# Substitutions in a minibinder against TerB

The target is the tellurite resistance protein TerB from Flavobacteriaceae.

Target sequence: MKNKQDSTTLFYQNLGELFYAIANADGVVEATEIETLKMVVKQAWSHSNNANIIVAMFDWLHDTKAHEAEVCFDNFLSYMTTNKVLFTPKTKALVLQTANAIASRFSGRNKSELILLAKLDIELKKI

Starting binder sequence: MSAIEKFLKEQLTEEEFRGFKPFFKDTWEEAKREGYDIILEDFLEFMGRAFLEEAREKRRAAQ

Predicted starting complex, target first:
């Protein structure tokens, strides 16, 4: 069993937490929608050997089902504000693109999703 | 009237803009109720762009 504790692993795990929060904004995610989310994430981050870390974190959060979407979202925002240097303009754009694609693939946008997407967009502009 | 509202009136039909206002109001009230610290102008800009994108998509789908 390998332990991952480097900053790269944490970065992609926090993305997993963000994407879980978006997908679970109204409290319900179906199994077929999870497969679609995984495809969206892998396509958007296909140039990275670490896209599987995002999916693994998402799966863990979904399987445990003990985590509120708002808590996961706030965890990501806290990570982002503490690690601003990792969020280059190119990375910010890809994060927003991926979050929007996830929301679009889960029966379109609803109020909960739109509020989280708005907050994400605004907070990324601050850093 | 903000620059964002002027932009939306230019880009949306009167009917679409009339539909936007209650949707924005409801969503803004929910965001405040959930405790999100968001500046009204920033929220309006994001919501307006999202609504406009959806309106354009709906128009294309109807053709």
């Amino acid at each position: 069993m390998k332990n991952k504790q480097d900053s790269t692993t944490l970065f992609y795990q926090n993305l997993g937490e963000l994407f879980y929060a978006i997908a679970n904004a109204d409290g319900v995610v179906e199994a077929t929608e999870i497969e679609t989310l995984k495809m969206v994430v892998k396509q958007a981050w296909s140039h990275s050997n670490n896209a599987n870390i995002i999916v693994a974190m998402f799966d863990w959060l979904h399987d445990t089902k003990a985590h509120e979407a708002e808590v996961c979202f706030d965890n990501f925002l806290s990570y982002m504000t503490t690690n601003k240097v990792l969020f280059t303009p190119k990375t910010k754009a890809l994060v927003l693109q991926t979050a929007n694609a996830i929301a679009s693939r889960f029966s379109g946008r609803n109020k909960s999703e739109l509020i989280l997407l708005a907050k994400l967009d605004i907070e990324l502009k601050k850093i | 009237m903000s620059a964002i509202e002027k932009f939306l009136k230019e880009q949306l039909t009167e009917e679409e803009f009339r539909g936007f206002k209650p949707f924005f109001k409801d969503t803004w009230e929910e965001a405040k109720r959930e405790g999100y610290d968001i500046i009204l102008e920033d929220f309006l800009e994001f919501m307006g762009r999202a609504f406009l994108e959806e309106a354009r998509e709906k128009r294309r789908a109807a053709q």

Every structure and outcome here is a prediction, and none rests on a binding measurement.

## Candidate 1: Y36K

What happens when a tyrosine in the binder's loop becomes lysine?

Prediction: Y36K is favored by the calculation and becomes the best design so far. Y36 lies against target I115, L116 and K119. K36 still touches I115, makes a backbone hydrogen bond to K119 and forms a salt bridge with target E70. Binder E34 also stops sitting close to E70, so better charge pairing probably explains the gain.

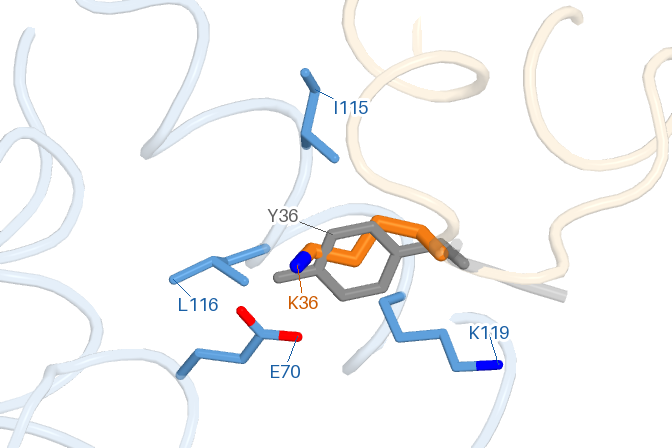
Y36K, with the old side chain gray, the new one orange, and target E70, I115, L116 and K119 blue. Only one of the repeated predictions is pictured each time, with dashes for its possible hydrogen bonds; the description keeps to bonds found in a majority of the models.

## Candidate 2: F23W and E54G

How does a larger ring in helix 2 fare alongside a glycine in helix 3?

Prediction: F23W with E54G ranks about level with the best design so far, which stands. Binder F23 touches target K111 and L114, while W23 keeps only L114. Position 54 has no consistent target contact in either form.

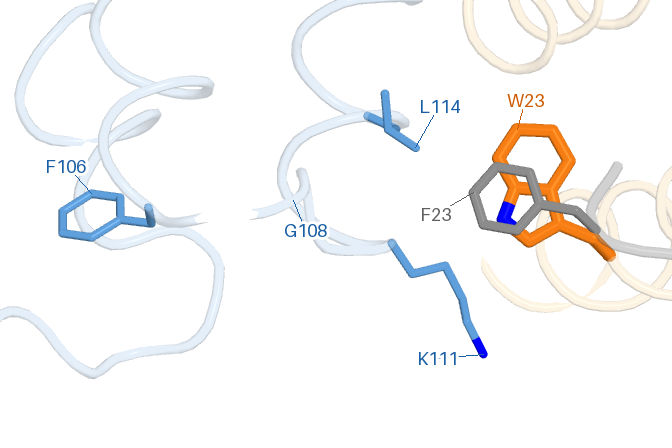
F23W beside target F106, G108, K111 and L114.

## Candidate 3: F46W

What if a phenylalanine in helix 3 grows into tryptophan?

Prediction: The calculation strongly disfavors F46W, and it is dropped. Binder F46 rests on target L117, A118 and D121, whereas the variant cannot be placed reliably. The larger ring may fit this patch poorly.

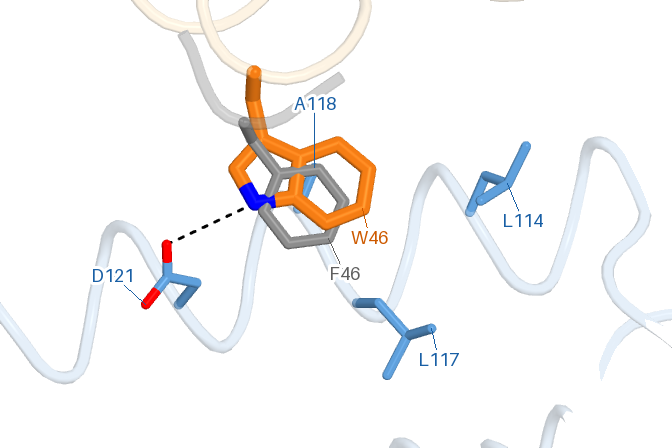
F46W beside target L114, L117, A118 and D121.

## Candidate 4: A31L

How does leucine compare with a small alanine in helix 2?

Prediction: A31L is heavily disfavored and set aside. Binder A31 sits against target I115, but L31 meets K119 instead. Binder K36 and F43 both lose I115, and K36 loses its backbone hydrogen bond to K119. Alanine's small size seems to let its neighbors settle close to the target.

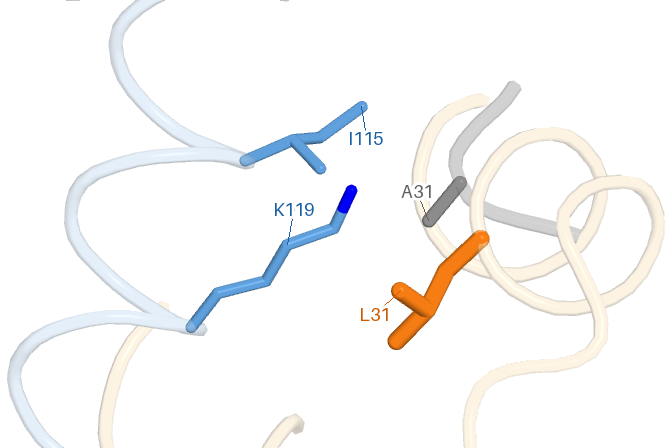
A31L with target I115 and K119.

## Candidate 5: D26K

What follows from reversing a negative charge in helix 2?

Prediction: D26K is strongly disfavored and is not kept. Binder D26 forms a salt bridge with target K111, and with K26 no dependable arrangement emerges. A likely reason is that attraction gives way to repulsion between lysines.

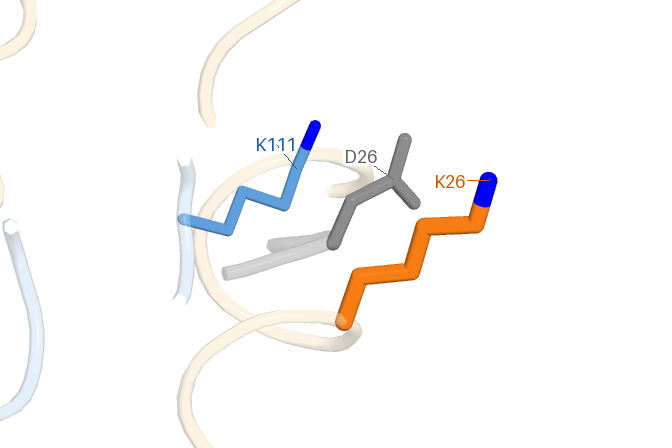
D26K with target K111.

## Candidate 6: F23M and T27N

Suppose helix 2 takes a flexible methionine and a polar asparagine: what then?

Prediction: Together, F23M and T27N are disfavored by a wide margin, and both are dropped. Binder F23 contacts target K111 and L114, and T27 contacts K111 and I115. The variant's placement is uncertain. Nonpolar packing may suffer, but neither substitution can be blamed alone.

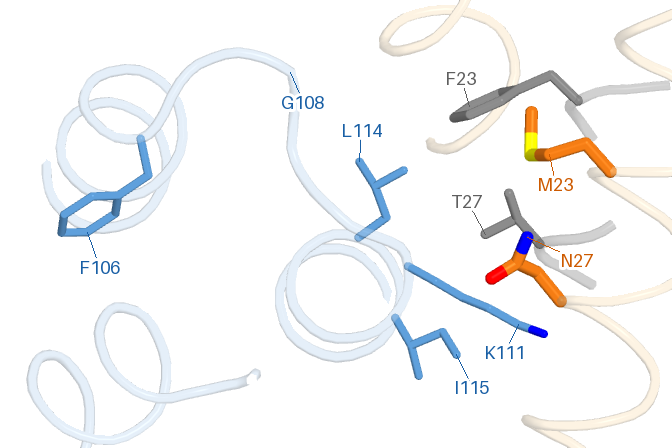
F23M and T27N near target K111, L114 and I115.

## Candidate 7: F23W and D42K

What does tryptophan 23 do when paired with a charge reversal in helix 3?

Prediction: The calculation heavily disfavors F23W with D42K, so neither is kept. Beforehand, binder F23 touches target K111 and L114, and D42 touches I122; afterward, the model has no trustworthy position for the binder. Since F23W is tolerated alongside E54G, suspicion falls on D42K, although it is not tested alone.

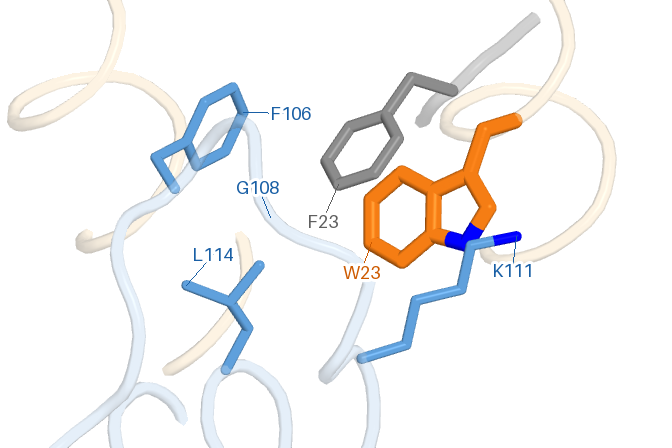
F23W, laid onto the earlier design's pose, near target F106, K111 and L114.

## Candidate 8: I38E and F46I

How do an acid in the loop and a branched side chain in helix 3 fare together?

Prediction: I38E with F46I is strongly disfavored and discarded. Binder I38 lies against target K119, and F46 covers L117, A118 and D121. Glutamate could in principle pair with K119, but no reliable complex shows this. Lost packing at either position could be responsible.

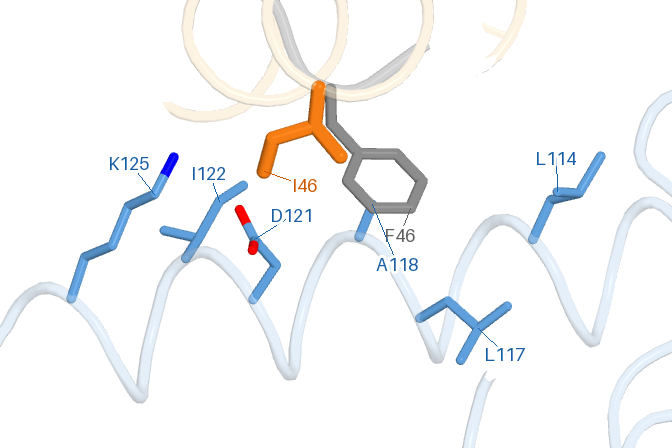
F46I, overlaid on the earlier design's pose, near target L117, A118, D121 and I122.

## Candidate 9: F51I

Does it matter if phenylalanine 51, further along helix 3, becomes isoleucine?

Prediction: F51I is sharply disfavored and left behind. Binder F51 has no lasting target contact, yet the variant cannot be positioned with confidence. The contacts do not explain this; perhaps the ring supports the binder's own fold.

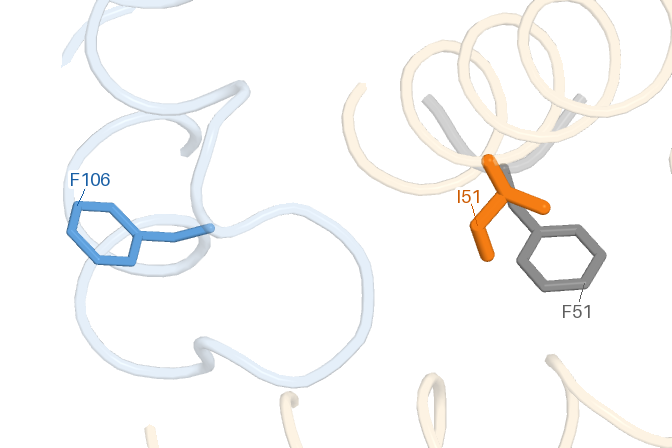
F51I with target F106.

## Candidate 10: E30W

What comes of exchanging a helix 2 glutamate for tryptophan?

Prediction: The calculation strongly disfavors E30W, so glutamate stays. Binder E30 lies against target I115, while the variant has no well-defined placement. A bulky, rigid ring may be hard to accommodate here.

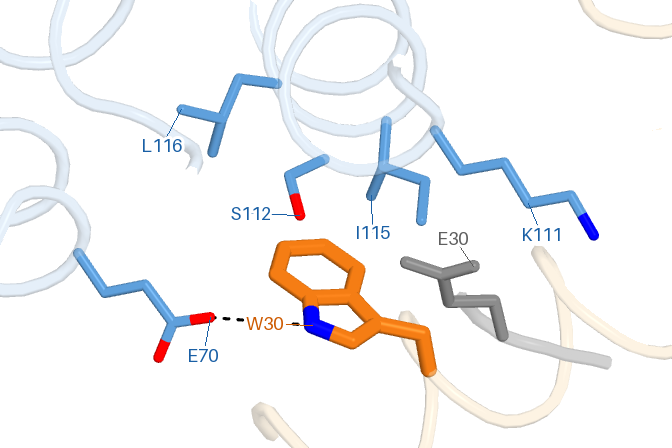
E30W near target E70, K111, S112, I115 and L116.

## Candidate 11: E30R and D37M

What about arginine at that position, with methionine in the loop?

Prediction: E30R with D37M is heavily disfavored, and neither goes forward. Binder E30 touches target I115, and D37 makes a backbone hydrogen bond to K119. The new complex is too uncertain to interpret. Removing acids near target K111 and K119 may worsen the charge balance, but the two effects cannot be separated.

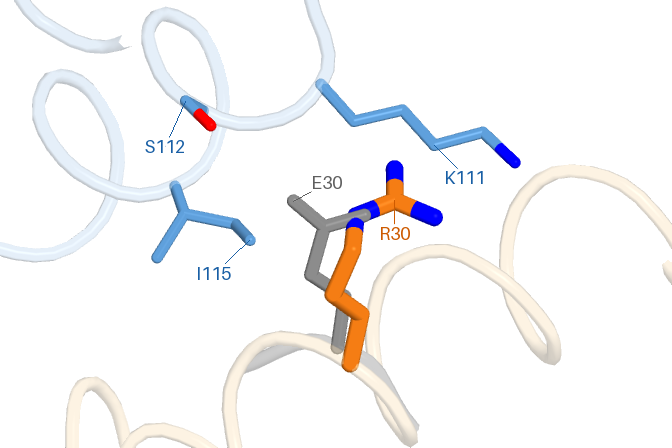
E30R, laid onto the earlier design's pose, with target K111, S112 and I115.

## Candidate 12: F46Q

How does polar glutamine compare with the ring at position 46?

Prediction: F46Q is disfavored by a large margin and dropped. Unlike F46, which covers target L117, A118 and D121, Q46 makes no consistent contact, and the binder sits differently. Taken with F46W, this suggests that both the size and the nonpolar character of phenylalanine matter.

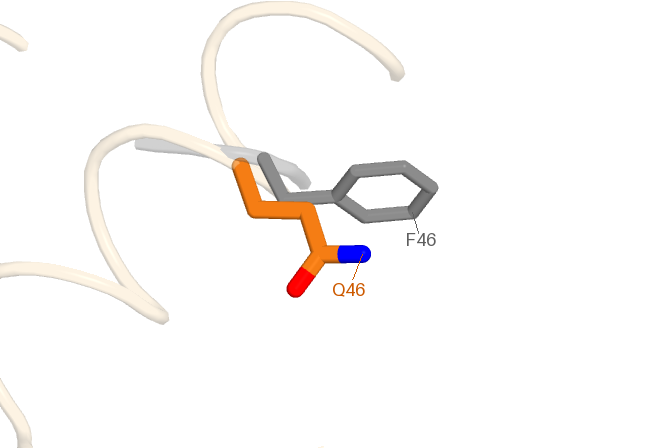
F46Q, with the old binder laid onto the new pose and no target residue near enough to draw.

## Candidate 13: D26E

What if the acid at position 26 grows by one carbon?

Prediction: D26E is neither favored nor disfavored, and D26 stays. Binder E26 preserves the salt bridge with target K111 and also rests against that residue. Set beside D26K, this suggests that charge matters more here than length.

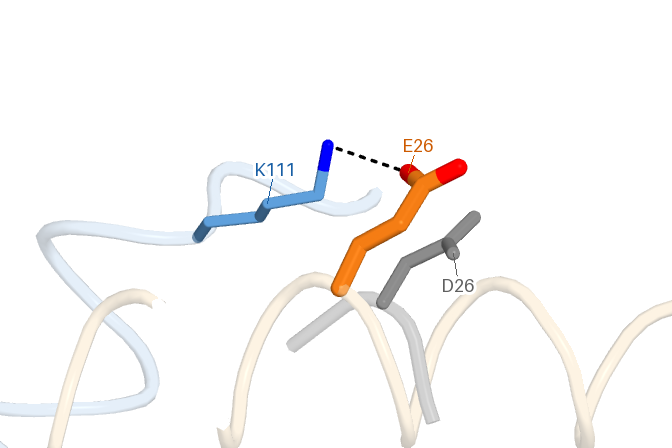
D26E with target K111.

## Candidate 14: E34W

How does tryptophan fare near the end of helix 2?

Prediction: E34W is disfavored by the calculation and is not adopted. Binder E34 only grazes target I115, whereas W34 lies against E70 and L116. Binder D26 gains packing against target K111 as F23 loses it, and K36 loses both its E70 salt bridge and its I115 contact. The ring appears to displace more than it contributes.

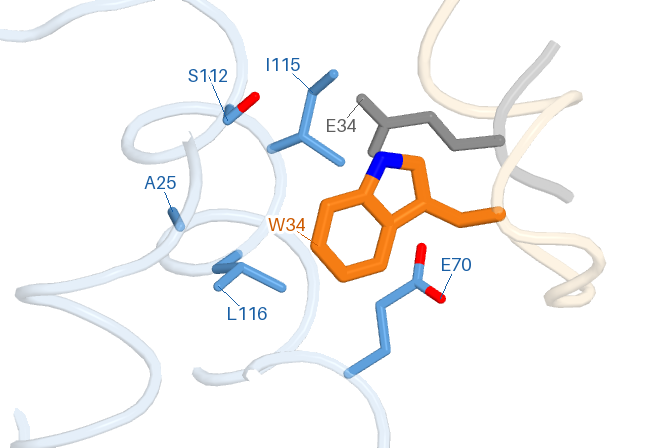
E34W near target A25, E70, S112, I115 and L116.

## Candidate 15: A50K

What happens when an alanine in helix 3 becomes lysine?

Prediction: The calculation favors A50K, which joins Y36K in the best design so far. Binder A50 has no regular contact with the target, but K50 hydrogen bonds to target N100 and leans on L114. Lysine plausibly suits this spot because its hydrocarbon stem can cover leucine while its amino group reaches a polar partner.

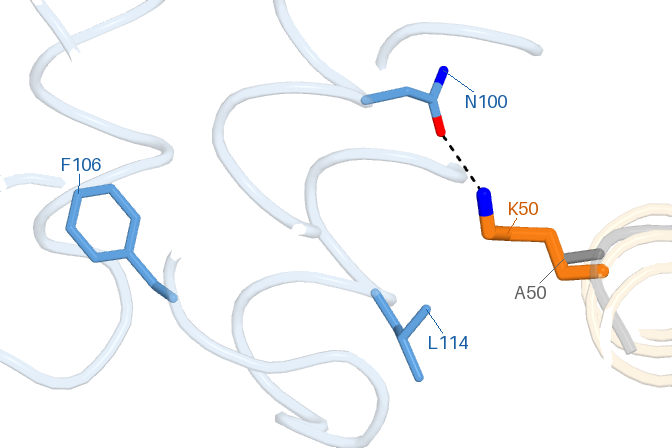
A50K with target N100, F106 and L114.

## Candidate 16: T27I and I38F

What do an isoleucine in helix 2 and a phenylalanine in the loop do together?

Prediction: T27I with I38F is favored, and both enter the best design so far. Binder I27 keeps threonine's contacts with target K111 and I115 and adds L114. Where I38 meets only target K119, F38 spans I115, A118, K119 and I122. Broader nonpolar packing is a likely cause, though the credit cannot be divided.

Elsewhere, binder E34 gains a hydrogen bond to target S112, and binder R33 comes near the similarly charged K111. Binder F23 loses target R109 and K111, and K36 loses its backbone hydrogen bond to K119.

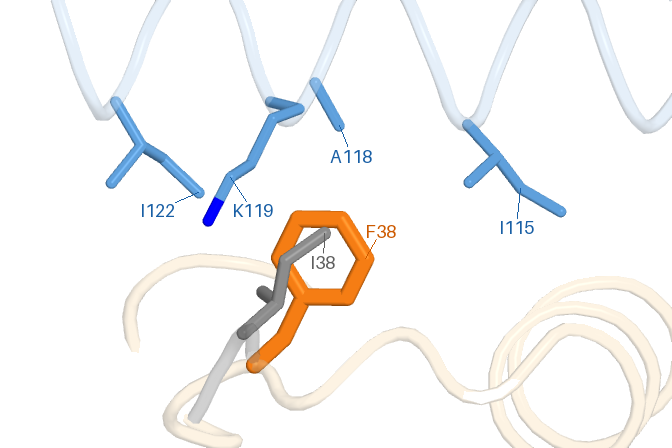
I38F with target I115, A118, K119 and I122.

## Candidate 17: F46L and F51A

What if two rings in helix 3 give way to smaller nonpolar side chains?

Prediction: F46L with F51A is strongly disfavored, so both rings remain. Binder F46 contacts target L117, A118 and D121, while F51 has no stable target partner. No convincing placement is found for the variant. Either substitution could be responsible, since each position is sensitive when changed alone.

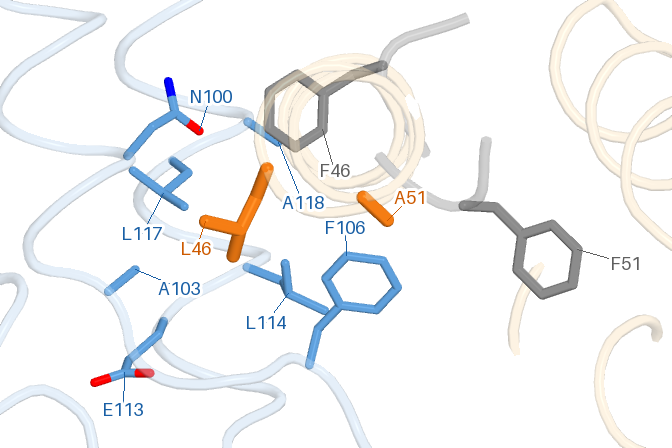
F46L and F51A, overlaid on the earlier design's pose, near target F106, L114, L117 and A118.

## Candidate 18: K36V

How does valine compare with the lysine in the loop?

Prediction: The calculation has no clear preference for K36V, and K36 is retained. Both side chains touch target I115. By this stage K36 no longer shows its salt bridge with target E70, which may explain why its charge is dispensable.

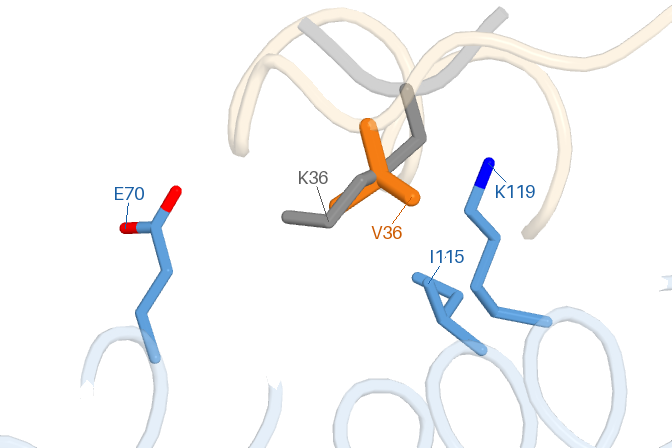
K36V with target E70, I115 and K119.

## The final design and what TerB asks of a binder

The best design overall carries T27I, Y36K, I38F and A50K. It is strongly favored over the start, and its interface is predicted with confidence.

Final binder sequence: MSAIEKFLKEQLTEEEFRGFKPFFKDIWEEAKREGKDFILEDFLEFMGRKFLEEAREKRRAAQ

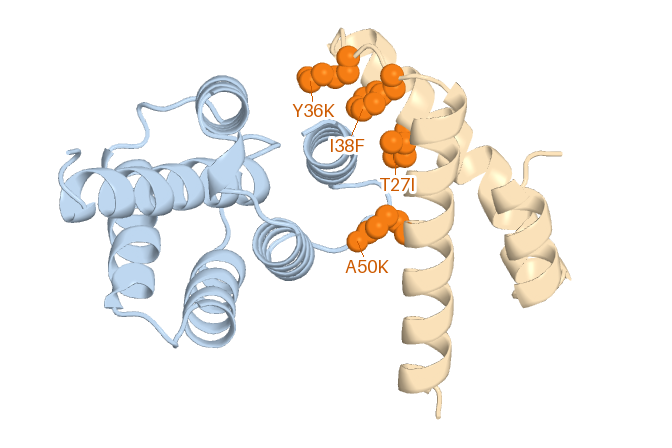
The whole final complex, with the target pale blue, the binder pale orange and side chains that differ from the start as orange spheres.

The predictions favor nonpolar coverage of the target's helical surface at L114, I115, L117, A118 and I122. Binder F23, I27, A31, F38, F43, F46 and M47 supply most of it. Position 46 does best with phenylalanine, position 31 with a small side chain, and positions 27 and 38 with isoleucine and phenylalanine, tested only as a pair.

Around that patch, the predictions favor an acid at binder position 26 facing target K111, and a lysine at 50 reaching target N100 and L114. At 36, lysine is preferred to tyrosine, though valine does about as well in the final setting. Binder R49 also forms a modelled salt bridge with target D121, while lying near the like charge of K125.

The changes to avoid, by these predictions, are a positive charge at binder position 26, bulky replacements at 30, 31 or 34, and the loss of F46 or F51, even though F51 makes no consistent contact with the target.